# Side-chain edits in a minibinder against glucose 1-dehydrogenase

The site on this bacterial glucose 1-dehydrogenase poses a mixed chemical problem. Aromatic and aliphatic side chains lie among loops rich in serine, glycine and exposed backbone, so a binder must cover nonpolar surface while satisfying the polar groups it buries. All structures and binding effects described here are inferred by computation, and none is measured.

Target sequence: MVGALEGQAALITGGASGIGAACAIRFAEEGADVLLADLLPDRAADTVAAVEALGRRAVVVQCDTSTEAANDLAAQACVDELGRLDVVVAAAGISSAEYVSGETTDIGDDRTASFITNQNVEHWEKVLAVNLTGVMMTDRSCARKMIELGNGGSIINIASIMAKFPQPGAGNYCVSKAGVWMLTKVLAQELVQDGIRVNAIGPGFIETPMTAAISGNEELNQWVLSLTPMRRFGQPEEIAKVALFLASDEASYVTGEIIHPDGGWFTE

Starting minibinder, 84 residues: SLEEDLEELEEINSAFGTLAQMMGDQGSPAAKAYIKAVRQFRKENGDQNSFTKLFDWLRENDPAVFFQIVFVLYEVSQGPKPLR

Modelled complex:
């Protein structure tokens, strides 16, 4: 059986774990070789082993997606090591919490400390630099490479249900993900004549190793599941299947779109 | 201290402690706001320890903390981050 991505190469940022790792494995199951670009490449060992057990190649590069140089090097490495670049999954991102800066301003009892009116501007800039500008840089570097190769391609940006659903206290995150969605739409139109499709995925609640603290506490678990009509976490593999569809020729008429595999949390 | 606050919440209800830990290590403003909101909830509701009643109360009385909790749980569900 010839896989849907047979002979193709995929570059996946944030590919050492979570949704990115699931995409790498699913794409390898369908015949793709993968390049995993991650800030912490040592975490990719399990993903590499899984891809190689499927008979495909996995290359790991260290990549801080917030820098243009790192994205350019990752796109070039995909061509140098795997011979082509056909699919991009931009799944790298950071938490919007003030903890990311390593310091907090003691605002005391202010319940609105995370509101945009009170939020630390450095935190705002950091989140946007990684979650929005970094995605733009990944898409830019990879699209340039796809244009050079002349074979078209598919770019898939991991957005969020928060691109549409506002959350007080998470304005930096919400704005960054809304930006990723608009970036997806703009790039889709710009790249049509190059045969490059650009789409986004907005996941809901997904089961990860970090959710064990949620599922191990019955009250917390039941409350989280009450937000999702299907009453369960989605699996990373369920997101990877949507990414596979968007990567494949089955989505040949789909560009500039966002799909929300969220168990029914967000409907329009 | 935050460590002592986390132990207090854990003894009241493990969900309170688990969520406080998720909202922030090492003195995060989000964790501090949550801990204070839990204490206010208990003062107003006879030292109530039901997580469901806490969330119902937060939705009406401290929506900022309520929505921050939803966001933190969502972020945990998105997997590892490259800059943590």
């Amino acid at each position: 059986m010839v896989g849907a991505l047979e002979g193709q190469a995929a570059l996946i940022t944030g590919g050492a774990s979570g949704i990115g790792a699931a995409c790498a494995i699913r794409f390898a199951e369908e015949g793709a070789d993968v390049l995993l670009a991650d800030l912490l490449p040592d975490r990719a060992a399990d993903t590499v082993a899984a891809v190689e057990a499927l008979g495909r190649r996995a290359v790991v590069v260290q990549c801080d997606t917030s820098t243009e140089a790192a994205n350019d090097l990752a796109a070039q490495a995909c061509v140098d090591e795997l011979g082509r670049l056909d699919v991009v999954v931009a799944a790298a991102g950071i938490s919007s919490a003030e903890y990311v800066s390593g310091e907090t301003t003691d605002i005391g009892d202010d319940r609105t400390a995370s509101f945009i009116t009170n939020q630390n501007v450095e935190h705002w800039e950091k989140v946007l630099a990684v979650n929005l500008t970094g995605v733009m840089m990944t898409d830019r570097s990879c699209a340039r490479k796809m244009i050079e190769l002349g074979n078209g391609g598919s770019i898939i940006n991991i957005a969020s249900i928060m691109a549409k659903f506002p959350q007080p206290g998470a304005g930096n995150y919400c704005v960054s993900k809304a930006g990723v969605w608009m970036l997806t739409k703009v790039l889709a139109q710009e790249l049509v004549q190059d045969g490059i499709r650009v789409n986004a995925i907005g996941p809901g609640f997904i089961e990860t190793p970090m959710t064990a603290a949620i599922s191990g506490n019955e009250e917390l678990n039941q409350w989280v599941l009450s937000l999702t009509p299907m009453r369960r976490f989605g699996q990373p593999e369920e997101i990877a299947k949507v990414a596979l569809f968007l990567a494949s020729d089955e989505a040949s008429y789909v560009t500039g779109e966002i799909i929300h595999p969220d168990g029914g949390w967000f409907t329009e | 201290s935050l460590e002592e606050d986390l132990e207090e919440l854990e003894e009241i209800n493990s969900a309170f402690g688990t969520l406080a830990q998720m909202m922030g290590d090492q003195g995060s403003p989000a964790a501090k706001a949550y801990i204070k909101a839990v204490r206010q909830f208990r003062k107003e509701n006879g030292d109530q320890n039901s997580f469901t009643k806490l969330f119902d109360w937060l939705r009406e009385n401290d929506p900022a903390v309520f929505f921050q909790i939803v966001f933190v749980l969502y972020e945990v569900s998105q997997g590892p981050k490259p800059l943590r």

Binder helix 5 supplies much of the starting interface, with helices 2 and 4 lying against the target's A213 to W223 stretch. Each variant is made from the running best, initially this starting design, and compared with it.

## F67W

Binder F67, in helix 5, rests against target loop residue P168. Carrying F67W, the binder is predicted to bind like the running best. The indole meets target F165 and Q167 instead, with a backbone hydrogen bond to Q167, apparently trading one contact for others of similar worth. The edit is set aside.

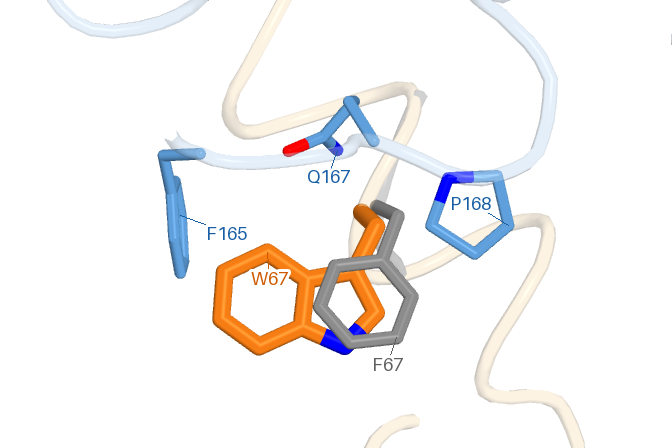
F67W beside target F165, Q167 and P168, with the old side chain gray, the new one orange and target residues blue. Only one of the repeated predictions is pictured each time, with dashes for its possible hydrogen bonds; the text follows the consensus of the predictions, so the two can differ.

## E75D

In helix 5, binder E75 hydrogen-bonds to target S95 and S96. If E75D is introduced, binding is expected to stay about the same. The shorter acid retains only the bond to S95, suggesting that reaching S96 matters little. E75 stays.

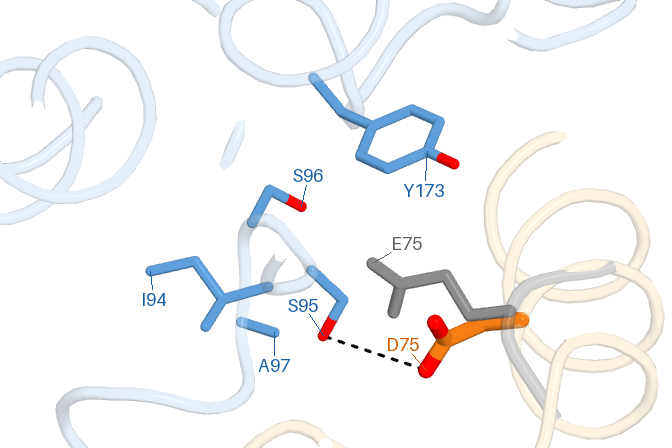
E75D with target S95, S96 and their neighbors.

## F55W

Binder F55, in helix 4, lies against target W223. In a word, the predicted effect of F55W is neutral. The larger ring meets the same partner and seems to add little, so it is not adopted.

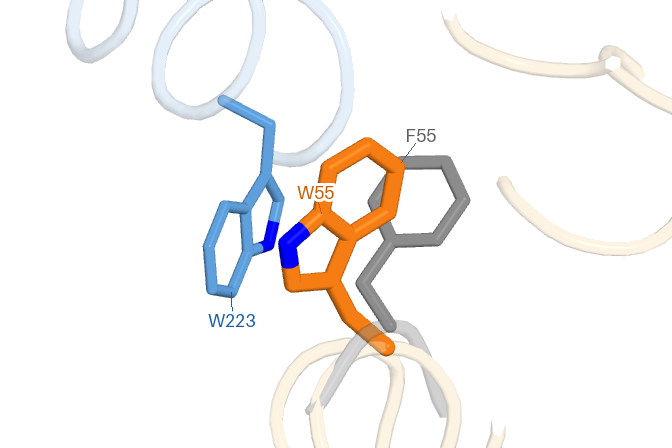
F55W beside target W223.

## K36Q

Binder K36, in helix 3, has no persistent target contact. K36Q is computed to be affinity-preserving. Glutamine only grazes target R111, as befits a peripheral position, and lysine is retained.

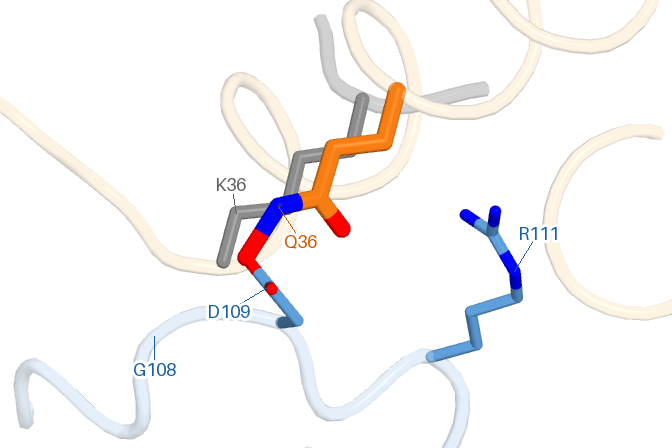
K36Q near target G108, D109 and R111.

## M22I

Binder M22, in helix 2, touches target A213 and I214. Modelled binding improves after M22I, which enters the running best. Isoleucine keeps the A213 contact, while binder T18 gains a hydrogen bond to target N217 and binder S77 one to the target I206 backbone. Although a few helix 5 contacts are lost, the compact side chain may let helix 2 settle more favorably.

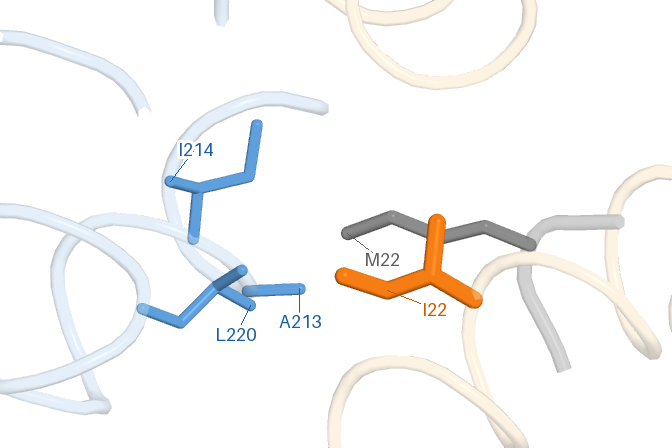
M22I with target A213, I214 and L220.

## R84H

The binder's terminal R84 touches target L39 and forms a salt bridge with target D64. If the binder takes on R84H, its predicted engagement is preserved. Histidine lies against target I94 and K126, with backbone hydrogen bonds to E98 and K126. The tail may have several comparable resting places, and R84 remains.

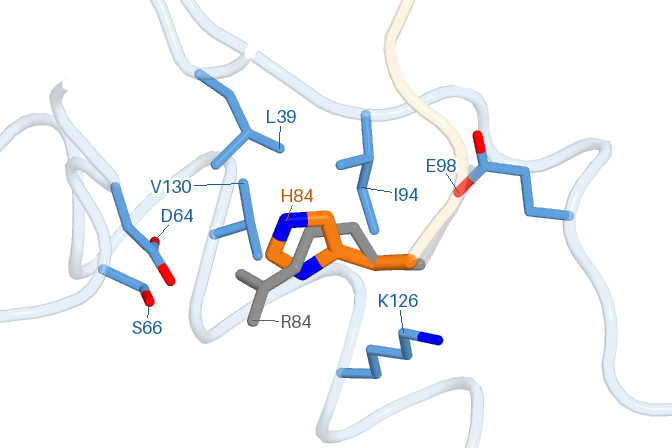
R84H with target L39, D64, I94, E98 and K126.

## I22Y

Binder I22 sits against A213 in a target helix. Carrying I22Y, the binder is predicted to bind worse than the running best. Tyrosine reaches target A213, I214 and the M210 backbone, but binder S14 and T18 lose hydrogen bonds to target N217. The bulky ring plausibly displaces helix 2, consistent with compact isoleucine also outranking methionine. I22 is kept.

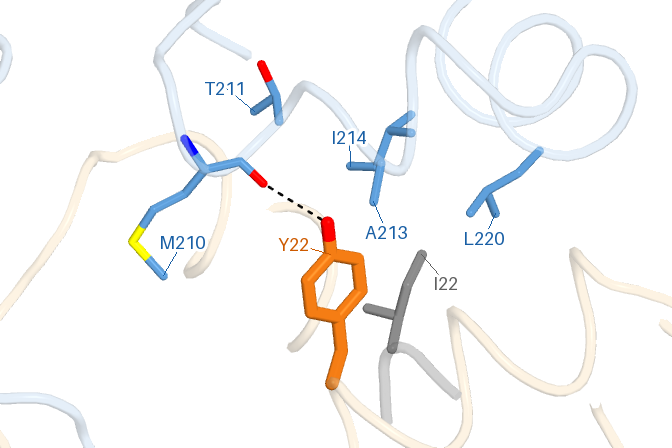
I22Y with target M210, A213 and I214.

## F67W with I22 present

Binder F67 still touches target P168, now in a design containing M22I. If F67W is introduced here, binding is expected to improve, and the edit is carried forward. The indole contacts target F165, Q167 and W265, and binder V76 gains target I214. Since the same edit is neutral in the starting design, its value appears to depend on position 22, perhaps through a small shift in how the binder sits.

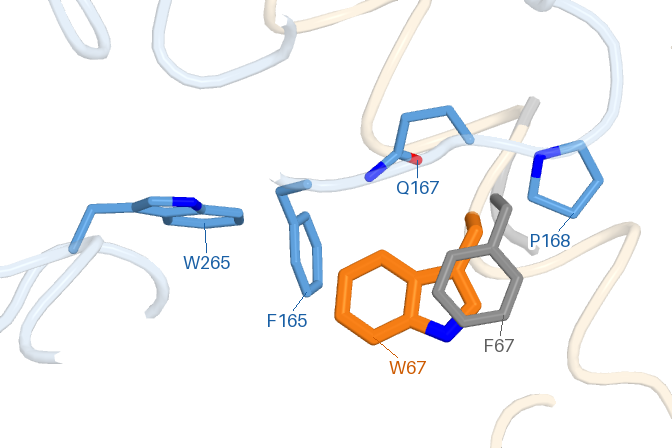
F67W with target F165, Q167, P168 and W265.

## Q68E

Binder Q68, in helix 5, hydrogen-bonds to target S114 and the R111 backbone, and touches P168 and G169. Q68E is computed to be affinity-lowering. Glutamate merely brushes S114 and G169. A carboxylate cannot donate hydrogen bonds as the amide does and is costly to desolvate, which probably explains the loss. Q68 stays.

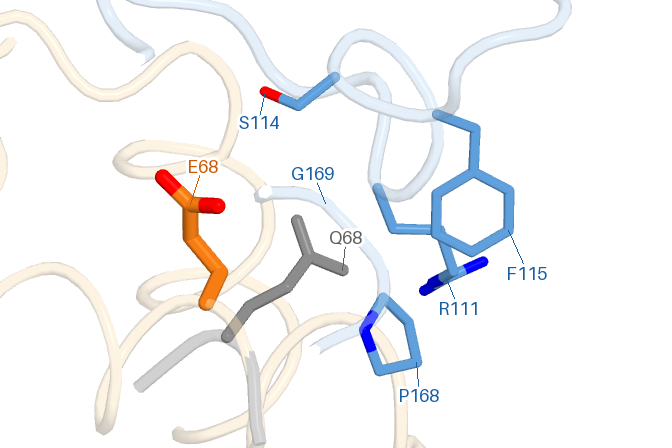
Q68E with target R111, S114, P168 and G169.

## P80L

Binder P80, in the terminal loop, makes only glancing contact with target S17, R43 and M210. Predicted binding improves after P80L, which joins the running best. Leucine settles against target I94, S95 and Y173. It likely buries more nonpolar surface, and removing proline's constraint may help the loop reach this patch.

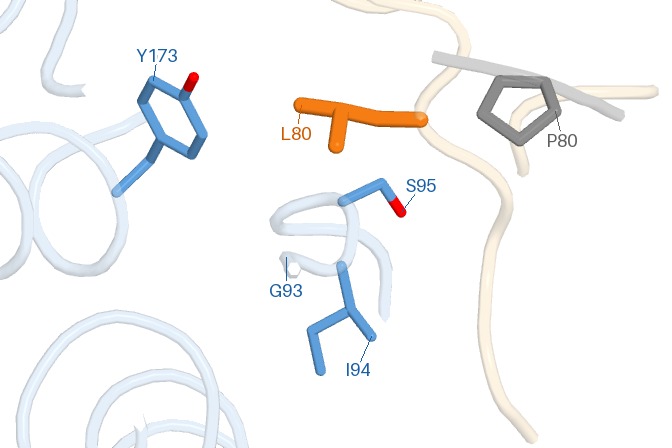
P80L near target I94, S95 and Y173, with the old binder laid onto the new pose.

## F55M

Binder F55 faces the indole of target W223. In a word, the prediction for F55M is better, and methionine is carried forward. Its partner is still W223, while binder A15 gains contact with target L220 and binder E75 a hydrogen bond to target S95. The local contact does not explain the gain. A flexible chain may fit more easily than either aromatic ring, though tryptophan is assessed in a different background.

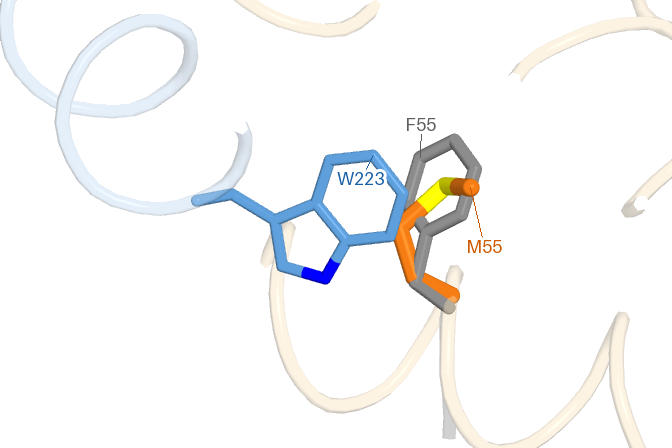
F55M beside target W223.

## L83P

Binder L83, in the tail, touches target K126 and shares a backbone hydrogen bond with target V100. If the binder takes on L83P, its modelled engagement is preserved. Proline, which lacks a backbone NH, loses both contacts and rests on target Y99, perhaps in compensation. The running best is unchanged.

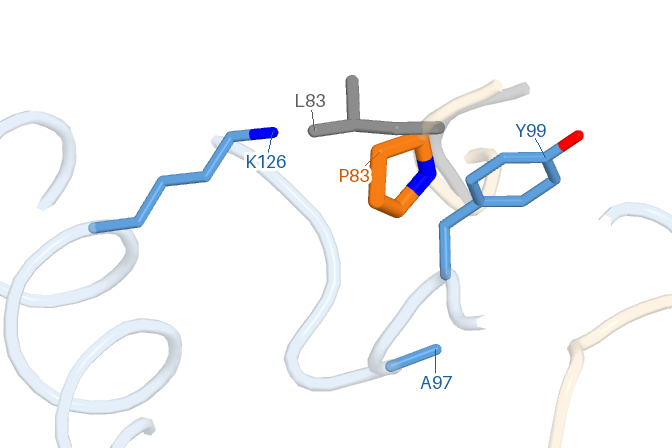
L83P with target A97, Y99 and K126.

## L83V

The same binder leucine, with its contacts to target V100 and K126, is shortened to valine. Carrying L83V, the binder is predicted to bind like the running best. Valine touches target I94 instead, again suggesting an adaptable chain end. L83 is retained.

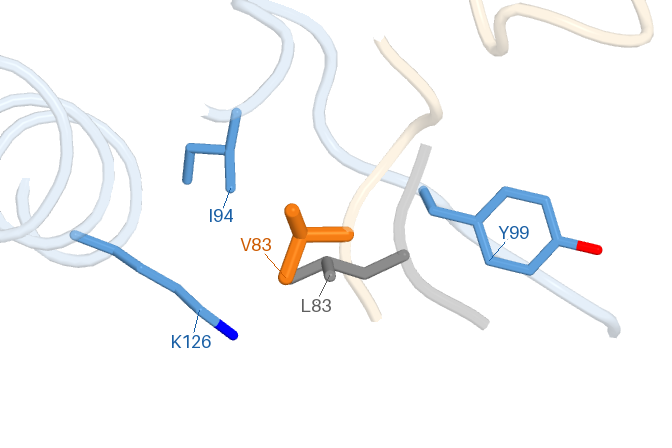
L83V with target I94, Y99 and K126.

## Y74N

Binder Y74, in helix 5, is surrounded by target I161, M162, Y173, G204 and F205, and hydrogen-bonds to S160 and the P203 backbone. If Y74N is introduced, binding is expected to weaken greatly. Asparagine manages only contact with F205 and a hydrogen bond to the G204 backbone. It probably leaves the pocket largely empty, although the contributions of ring and hydroxyl cannot be separated here. Y74 stays.

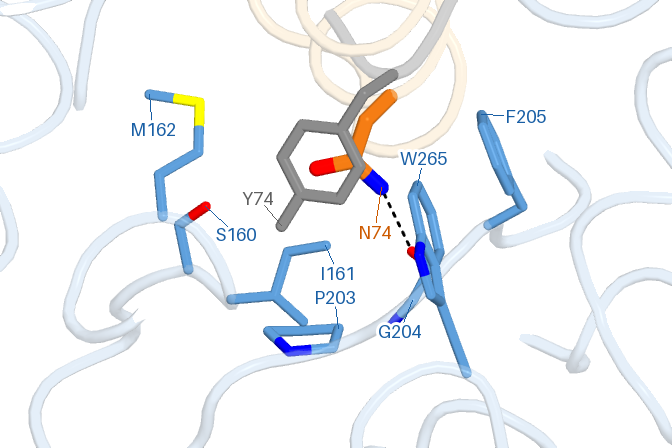
Y74N with target S160, I161, M162, P203, G204 and F205.

## M22I/F55M/W67 and L80 together

The best design overall is M22I/F55M/F67W/P80L. It is predicted to bind far better than the start, with a confidently modelled interface.

Final sequence: SLEEDLEELEEINSAFGTLAQIMGDQGSPAAKAYIKAVRQFRKENGDQNSFTKLMDWLRENDPAVFWQIVFVLYEVSQGLKPLR

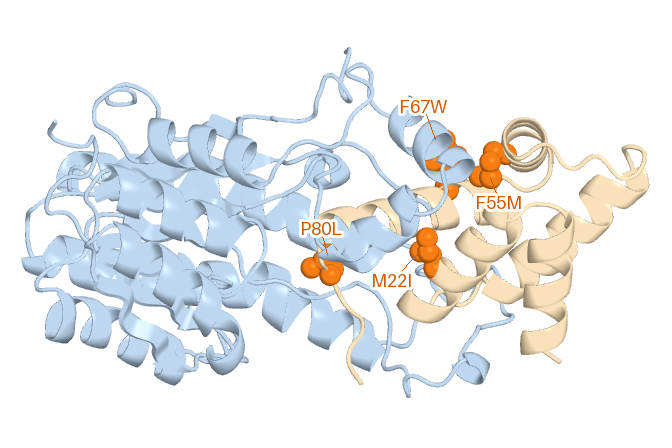
The final complex, with the target pale blue, the binder pale orange and side chains differing from the start as orange spheres.

## What the predictions favor

The predictions favor an interface built on binder helix 5. Tyrosine at 74 fills the pocket between target S160 and F205, and a neutral amide at 68 bonds to the loop around target R111. Binder F71, L73 and V76 add nonpolar packing, though no variant tests them. Either acid serves at 75.

Around this core, the preferred binder residues are hydrophobic and particular in shape: compact isoleucine at 22 against target A213, flexible methionine at 55 against target W223, leucine at 80 against target I94 and Y173, and, with I22 present, tryptophan at 67 beside target F165. Binder positions 36, 83 and 84 tolerate the edits examined. The predictions argue against a bulky ring at 22, a negative charge at 68 and, above all, a small polar replacement for Y74.